Mutating a helical minibinder against a Hoyosella HEPN domain protein

The binder covers a mostly helical surface of the SAV-6107-like HEPN domain-containing protein from Hoyosella, where charged side chains sit among a few nonpolar and aromatic ones. It is a 63-residue minibinder that lays two helices across this surface. All structures and binding effects here are computed estimates, and none has been checked by experiment.

Target sequence: MRSQMSPAPCVSRPGAGVAAARARDLLRRADQLHAESVSECRADDKFRAAYLAALRGAATVLALYDKPQRRGRRTRNAWVLLEGVSEEWARWSGEFATYSRRRTAFEAGIASATLAEADGLCQLAGEFLDVVHETVFGLREPGAA

Starting binder: MRRRERMLREFRRLLRRAGFIIRFAEDTARDPGVSREEVREAFRDVREMLRLVERFRRKLLAQ

Backbone model:
């Protein structure tokens, strides 16, 4: 049963042109940011690194599915763009929604992250990046299941 | 939540991601339809992931 992956076919494989190269570069940076978040002890820094890791993961997906000719787009909000890719990716945007609002408050200087919420975001980002990795690297073989 | 336990869990995730990247690079190298540049990029990904794994390992030992 592959209904959750069927609407987003794995047509974009790593090594398939410029879009794939960009996707891998973004994902490499996402892994670095996530590793920084895991080891960070200060809540604000941990939150920021985890959130940036998640954004790089989203950008990875967009690089694979969002074509270069989409230049006329008004939004730069990666979560909004990700919603347009598939139901599965939209669910991830929903998972990050509370943290996105918190990040906005932190950037405005209105609030600071708690360690508990930074840890939660770090864990969610890790789960998200696992799925992005499986999309980018783990779906090339028909008999993997 | 214990910091060491969280770091070990995320280290395991990192190793799993490394496995996907290594497998992809191996498959890429075997594919006669893939350019030499694409093979080089795939193994650059392996190198960068292994550097990250080693950095993470050092942080675990220093904790």
């Amino acid at each position: 049963m592959r209904s959750q992956m069927s609407p987003a076919p794995c047509v974009s494989r790593p090594g398939a042109g410029v879009a794939a190269a960009r996707a891998r570069d973004l994902l490499r940076r996402a892994d670095q940011l996530h590793a920084e978040s895991v080891s960070e002890c200060r809540a604000d820094d941990k939150f920021r690194a985890a959130y940036l890791a998640a954004l790089r993961g989203a950008a990875t997906v967009l690089a694979l599915y969002d074509k270069p000719q989409r230049r006329g787009r008004r939004t730069r909000n990666a979560w909004v763009l990700l919603e347009g890719v598939s139901e599965e990716w939209a669910r991830w945007s929903g998972e990050f929604a509370t943290y996105s609002r918190r990040r906005t408050a932190f950037e405005a200087g209105i609030a600071s992250a708690t360690l508990a919420e930074a840890d939660g975001l770090c864990q969610l980002a890790g789960e998200f990046l696992d799925v992005v990795h499986e999309t980018v690297f783990g779906l090339r073989e028909p008999g993997a299941a | 939540m214990r910091r060491r336990e969280r770091m070990l869990r995320e280290f395991r995730r990192l190793l799993r991601r490394a496995g996907f990247i290594i497998r992809f690079a191996e498959d890429t190298a075997r594919d006669p339809g893939v350019s030499r540049e694409e093979v080089r990029e795939a193994f650059r990904d392996v190198r960068e992931m292994l550097r990250l794994v080693e950095r993470f390992r050092r942080k675990l030992l220093a904790q």

Each round mutates the working design, meaning the best one so far, and is compared with it. Mutations always refer to the binder, whose first helix includes positions 3 to 27 and whose second includes 41 to 59.

Round 1 tries R17E, which gives a much poorer predicted binder. Binder R17 forms salt bridges with target D31 and D130, hydrogen bonds to the backbone of G126 and rests against H133. The variant has no reliable docked position, plausibly because glutamate brings a negative charge between two aspartates.

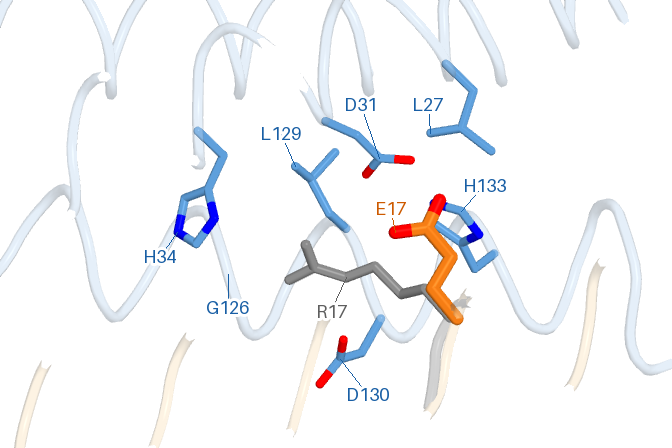
R17E laid onto the earlier pose near target D31, D130 and H133, with the old side chain gray, the new one orange and target residues blue. Here and below, any dashes link polar atoms that lie close in one sampled model; some don't hold up in repeat predictions, and the text doesn't count them.

Round 2 makes F24I, and the result is a far poorer predicted binder. Binder F24 lies against target F137, whereas the isoleucine variant cannot be placed with confidence. A short branched side chain may replace that ring-to-ring contact badly.

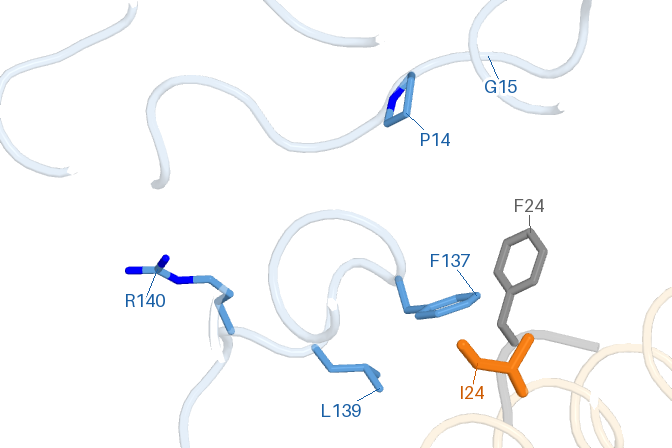
F24I with target P14, F137 and L139.

In round 3, F24L is also a much poorer predicted binder, with no dependable binding mode. Leucine stays nonpolar and branches farther from the backbone, so the aromatic ring's size or flatness may be what suits target F137.

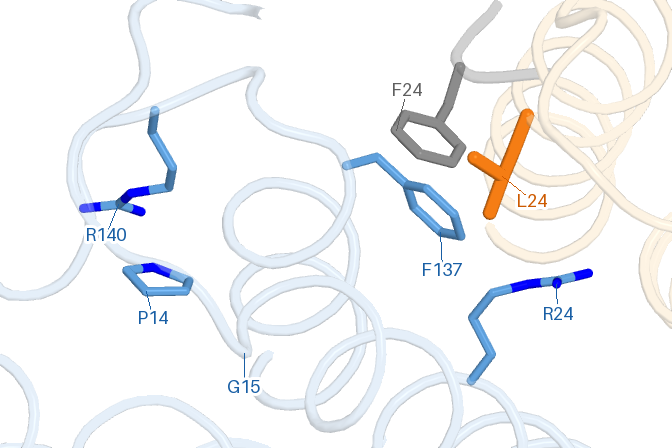
F24L with target P14, R24 and F137.

Round 4 introduces A42F, a far poorer predicted binder. Binder A42 only grazes target R24, and the variant's placement is uncertain. The contacts do not explain this, though a large ring could crowd the binder's own helices.

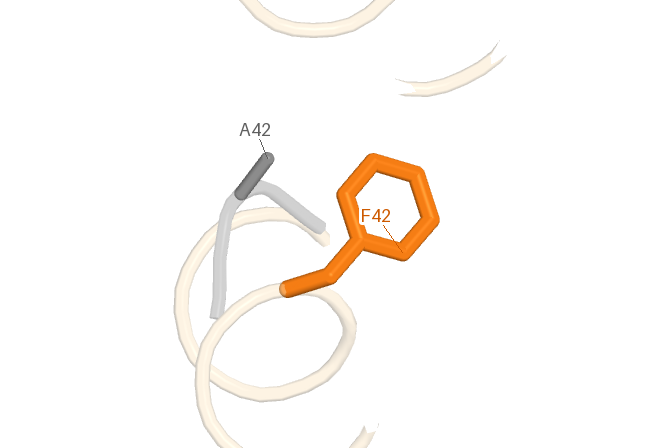
A42F, with no target residue close enough to draw.

Round 5 combines R16K, R44E and D45L into a comparable predicted binder, so the working design stays. Position 16 loses its salt bridge to target D130, and position 44 makes no lasting target contact either way. Binder D45 pairs with target R24 and R28, and leucine trades those salt bridges for packing against both arginines and F137. Binder F24 also gains contact with target R24.

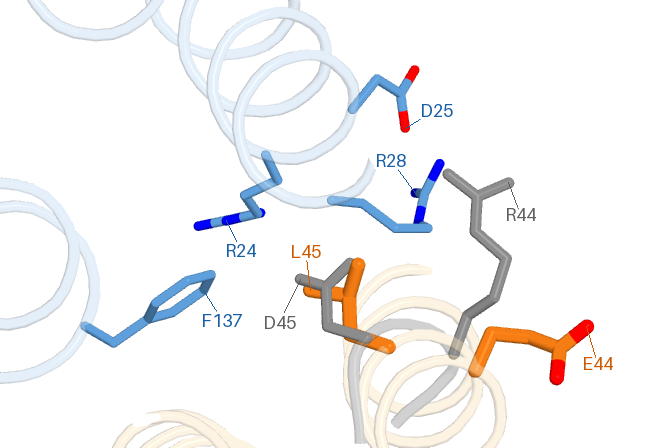
D45L and R44E with target R24, R28 and F137.

Round 6 takes R16K alone, which is a better predicted binder and becomes the working design. Arginine bridges to target D130 while lysine holds no regular contact, so the contacts do not account for the gain. The result does suggest that R44E and D45L together cancel this benefit in round 5.

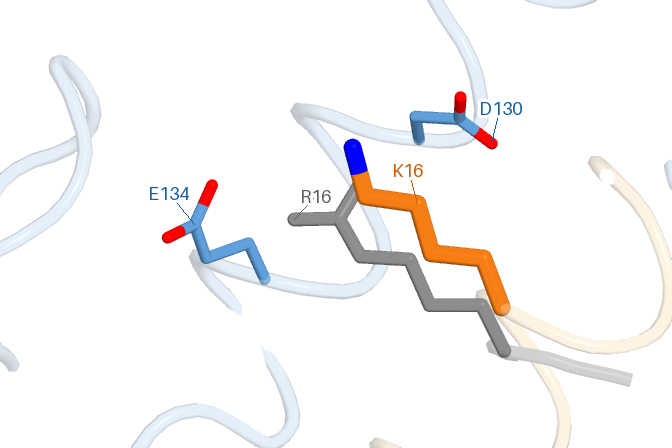
R16K with target D130 and E134.

Round 7 brings R3Q, A18L and D45E, making a much poorer predicted binder. Position 3 shifts its hydrogen bond from the backbone of target S39 to that of V38, and position 18 stays off the target. Binder E45 keeps the salt bridge to target R28 but loses R24, while binder L52 leaves target Q32. No single mutation can be blamed.

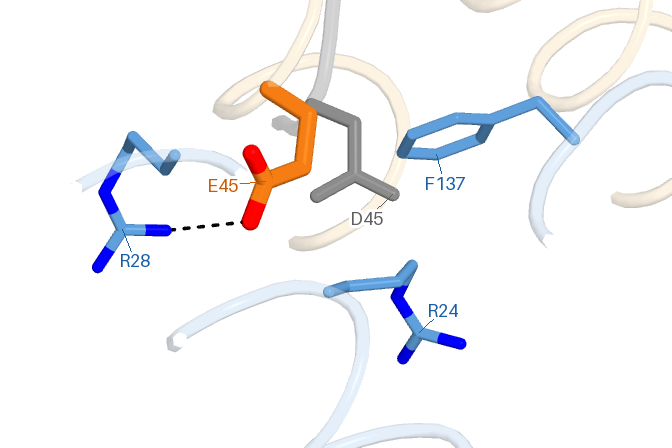
D45E with target R24, R28 and F137.

With P32G in round 8, the design is a far poorer predicted binder. Neither residue at this loop position engages the target steadily. Elsewhere, binder K59 gains packing with target S39, and binder L52 loses target A35. Glycine might loosen the turn that aligns the helices, but that is an inference.

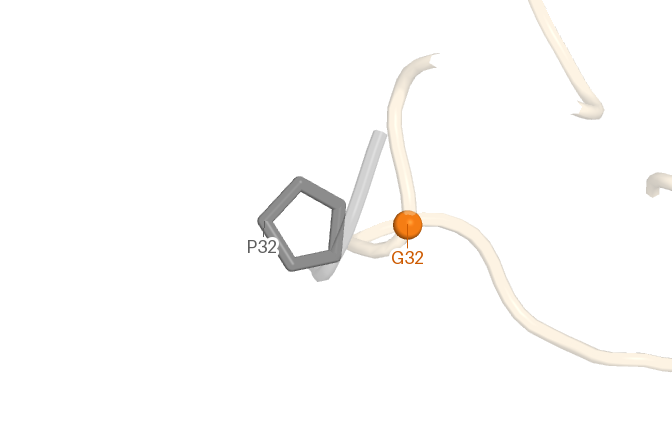
P32G, with no target residue near enough to show.

Round 9 groups R17H, F24V and F56L, and gives a poorer predicted binder. Binder H17 hydrogen bonds to target D31, D130 and H133, but lacks arginine's salt bridges and its bond to G126. Binder V24 keeps target F137 and loses target R13, while binder L56 still meets target V38. Lost charge pairing may contribute, though the three effects cannot be separated.

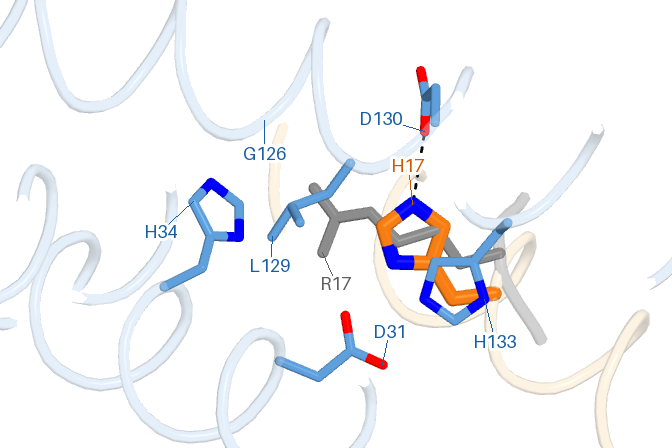
R17H with target D31, D130 and H133.

Round 10 tests K16L, a much poorer predicted binder. Neither side chain holds a target contact, yet the binder shifts. Its R3 loses the bond to target S39, its R6 trades a salt bridge with target D119 for contact with Q123, and its F20 moves from target E134 to F137. Positive charge may suit this acidic neighborhood even without direct pairing.

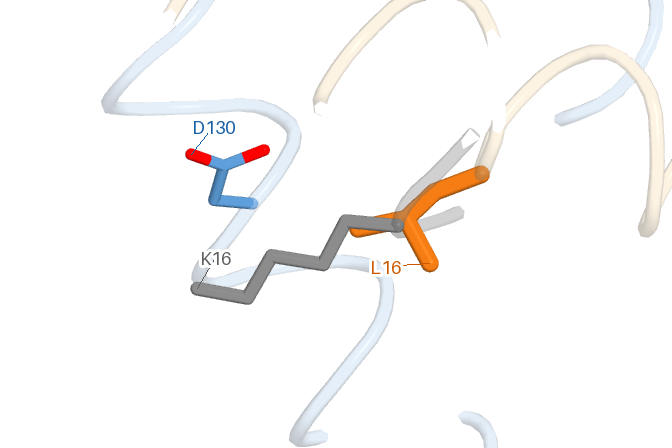
K16L with target D130.

In round 11, R17W yields a far poorer predicted binder. Arginine's links to target D31, D130 and G126 give way to a model with no trustworthy placement. Tryptophan is uncharged and bulky, and it may not fit among the side chains surrounding it in this design.

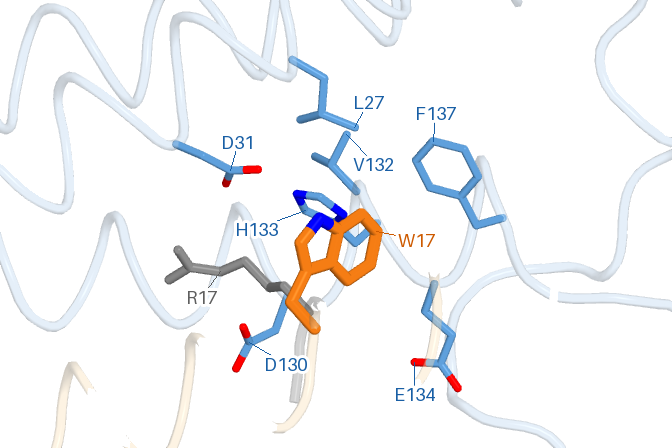
R17W laid onto the earlier pose, with target D31, D130, H133 and E134.

Round 12 joins R9H, F20Y and F24L in a much poorer predicted binder. Beforehand, binder R9 brushes target Q123, binder F20 sits against target H133 and E134, and binder F24 meets target R13 and F137. Afterward the docking is uncertain. F24L fares badly alone in round 3, so this says little about the other two.

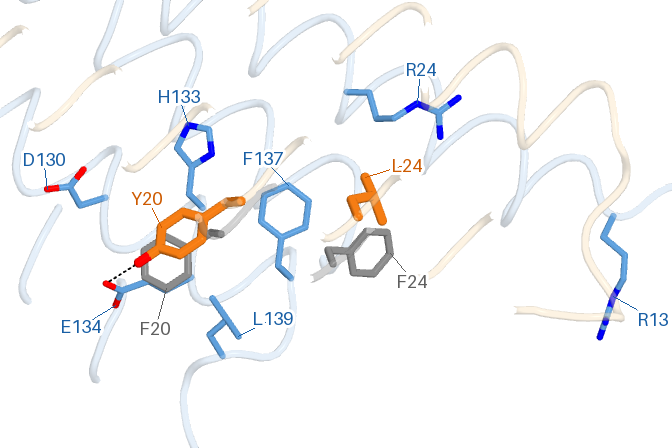
F20Y and F24L with target H133, E134 and F137.

Round 13 makes R3E, and this is a far poorer predicted binder without a settled position. Binder R3 donates a hydrogen bond to the backbone of target S39. Glutamate cannot donate that bond, and its charge may be unwelcome near target E40.

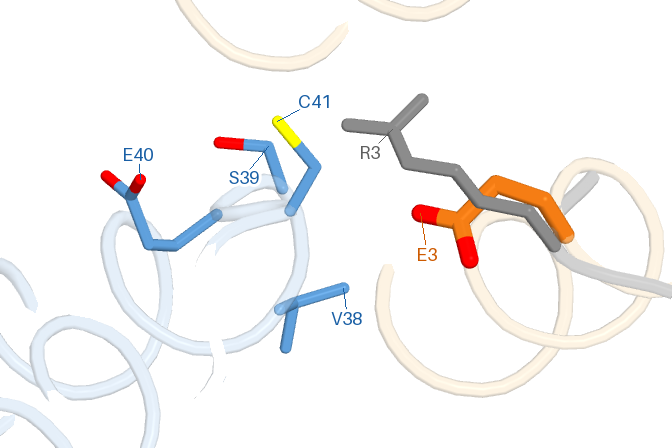
R3E with target V38, S39 and E40.

I21A, in round 14, produces a much poorer predicted binder. Binder I21 nestles against target H133 and F137, and the alanine variant has no convincing docked model. A lone methyl group probably leaves a gap beside those rings.

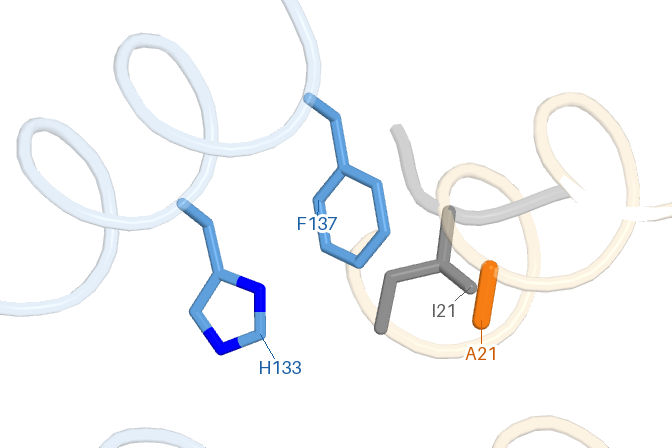
I21A with target H133 and F137.

Round 15 tries F20K, which is a far poorer predicted binder. Binder F20 covers target H133 and E134. Lysine could in principle pair with the glutamate, but no reliable complex emerges, suggesting that nonpolar character matters more here.

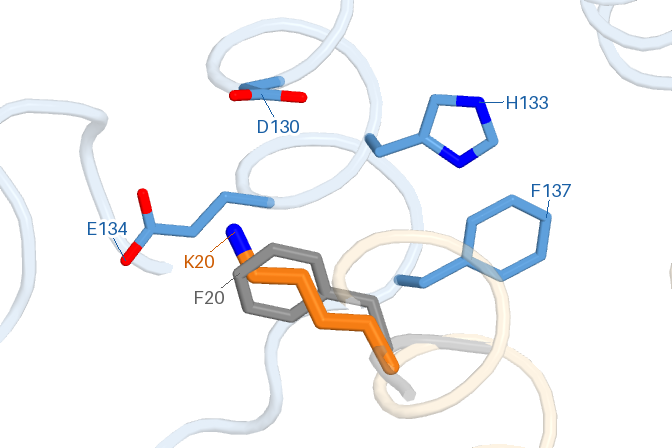
F20K laid onto the earlier pose, with target H133, E134 and F137.

Round 16 combines R17L, D27Y and M49K for a much poorer predicted binder, again with uncertain docking. Leucine cannot keep binder R17's salt bridges, tyrosine adds bulk where binder D27 skims target L139, and lysine replaces binder M49 against target D31. Any of these could contribute.

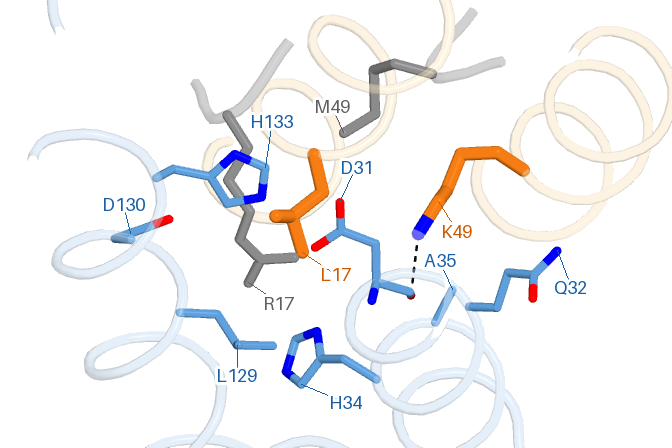
R17L and M49K with target D31, D130 and H133.

Round 17 applies R3Q, F20V and D27N, giving a better predicted binder, and all three are carried forward. Binder Q3 bonds to the backbone of target V38 instead of S39. Binder V20 gives up phenylalanine's packing with target H133 and E134, only lightly meeting E134 and F137, and binder N27 loses the faint contact with target L139. Binder E10 gains target A35, but other packing is lost and binder R6 approaches the like-charged target K46. The contacts do not clearly explain the gain, and no mutation can take sole credit.

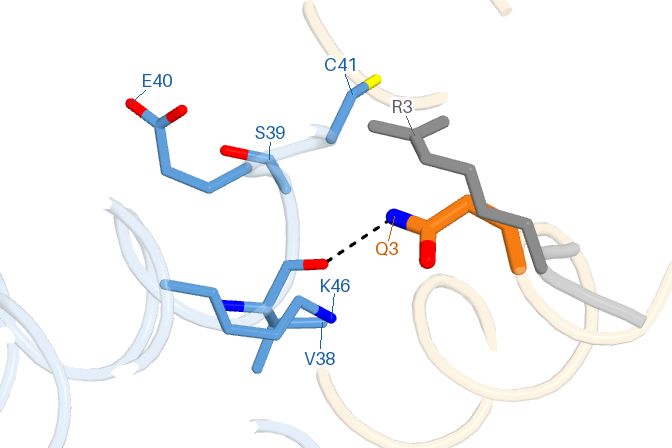
R3Q with target V38, S39 and K46.

Round 18 returns to R17W, now a better predicted binder and the new working design. The pose shifts, and tryptophan replaces arginine's salt bridges with a hydrogen bond to target D130 and packing against D130, H133, E134 and L139. Binder R13 now pairs with target D31, taking over part of R17's role, and binder R6 moves clear of target K46. The contrast with round 11 comes from the three mutations of round 17. The smaller V20, one helical turn away, may make room for the ring, although that is not tested separately.

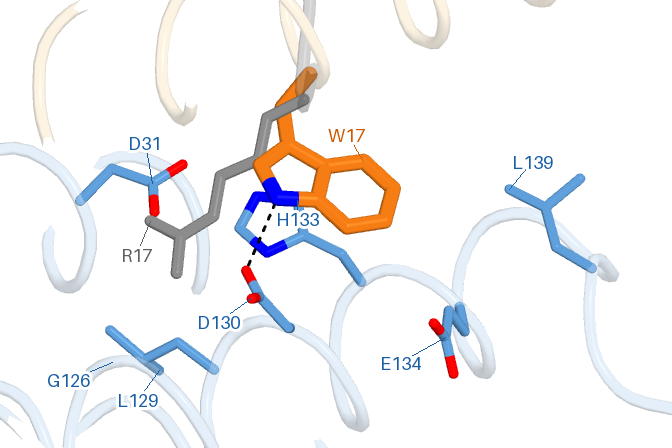
R17W with target D130, H133, E134 and L139.

The best design overall carries R3Q, R16K, R17W, F20V and D27N. It is a far better predicted binder than the start, with a confidently modelled interface.

Final binder: MRQRERMLREFRRLLKWAGVIIRFAENTARDPGVSREEVREAFRDVREMLRLVERFRRKLLAQ

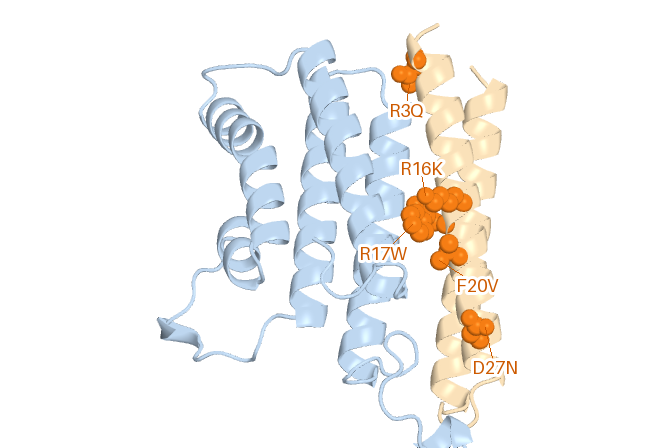
The final complex, with the target pale blue, the binder pale orange and the side chains that differ from the start as orange spheres.

The predictions favor a positive side chain serving target D31 and D130, first binder R17 and later binder R13. Next to it, they favor nonpolar cover for the patch around target H133, F137 and L139, supplied by binder W17, V20, I21 and F24. Tryptophan at 17 is favored only alongside Q3, V20 and N27. At position 16, lysine does better than arginine or leucine despite lacking a steady contact.

Around that center, the models keep acidic binder E41 and D45 facing target R24, with D45 also reaching R28, and binder R6 paired with target D119. Nonpolar binder M7, L52 and F56 cover the target helix from D31 to S39, while binder Q3, E10 and K59 hydrogen bond to target V38, H34 and S39, respectively. Most of these are never mutated alone, so their importance is inferred from the structure.

The predictions argue against glutamate at binder positions 3 and 17, lysine at 20, alanine at 21, and isoleucine or leucine at 24. They also disfavor glycine at 32 and phenylalanine at 42, so positions with little target contact need care too.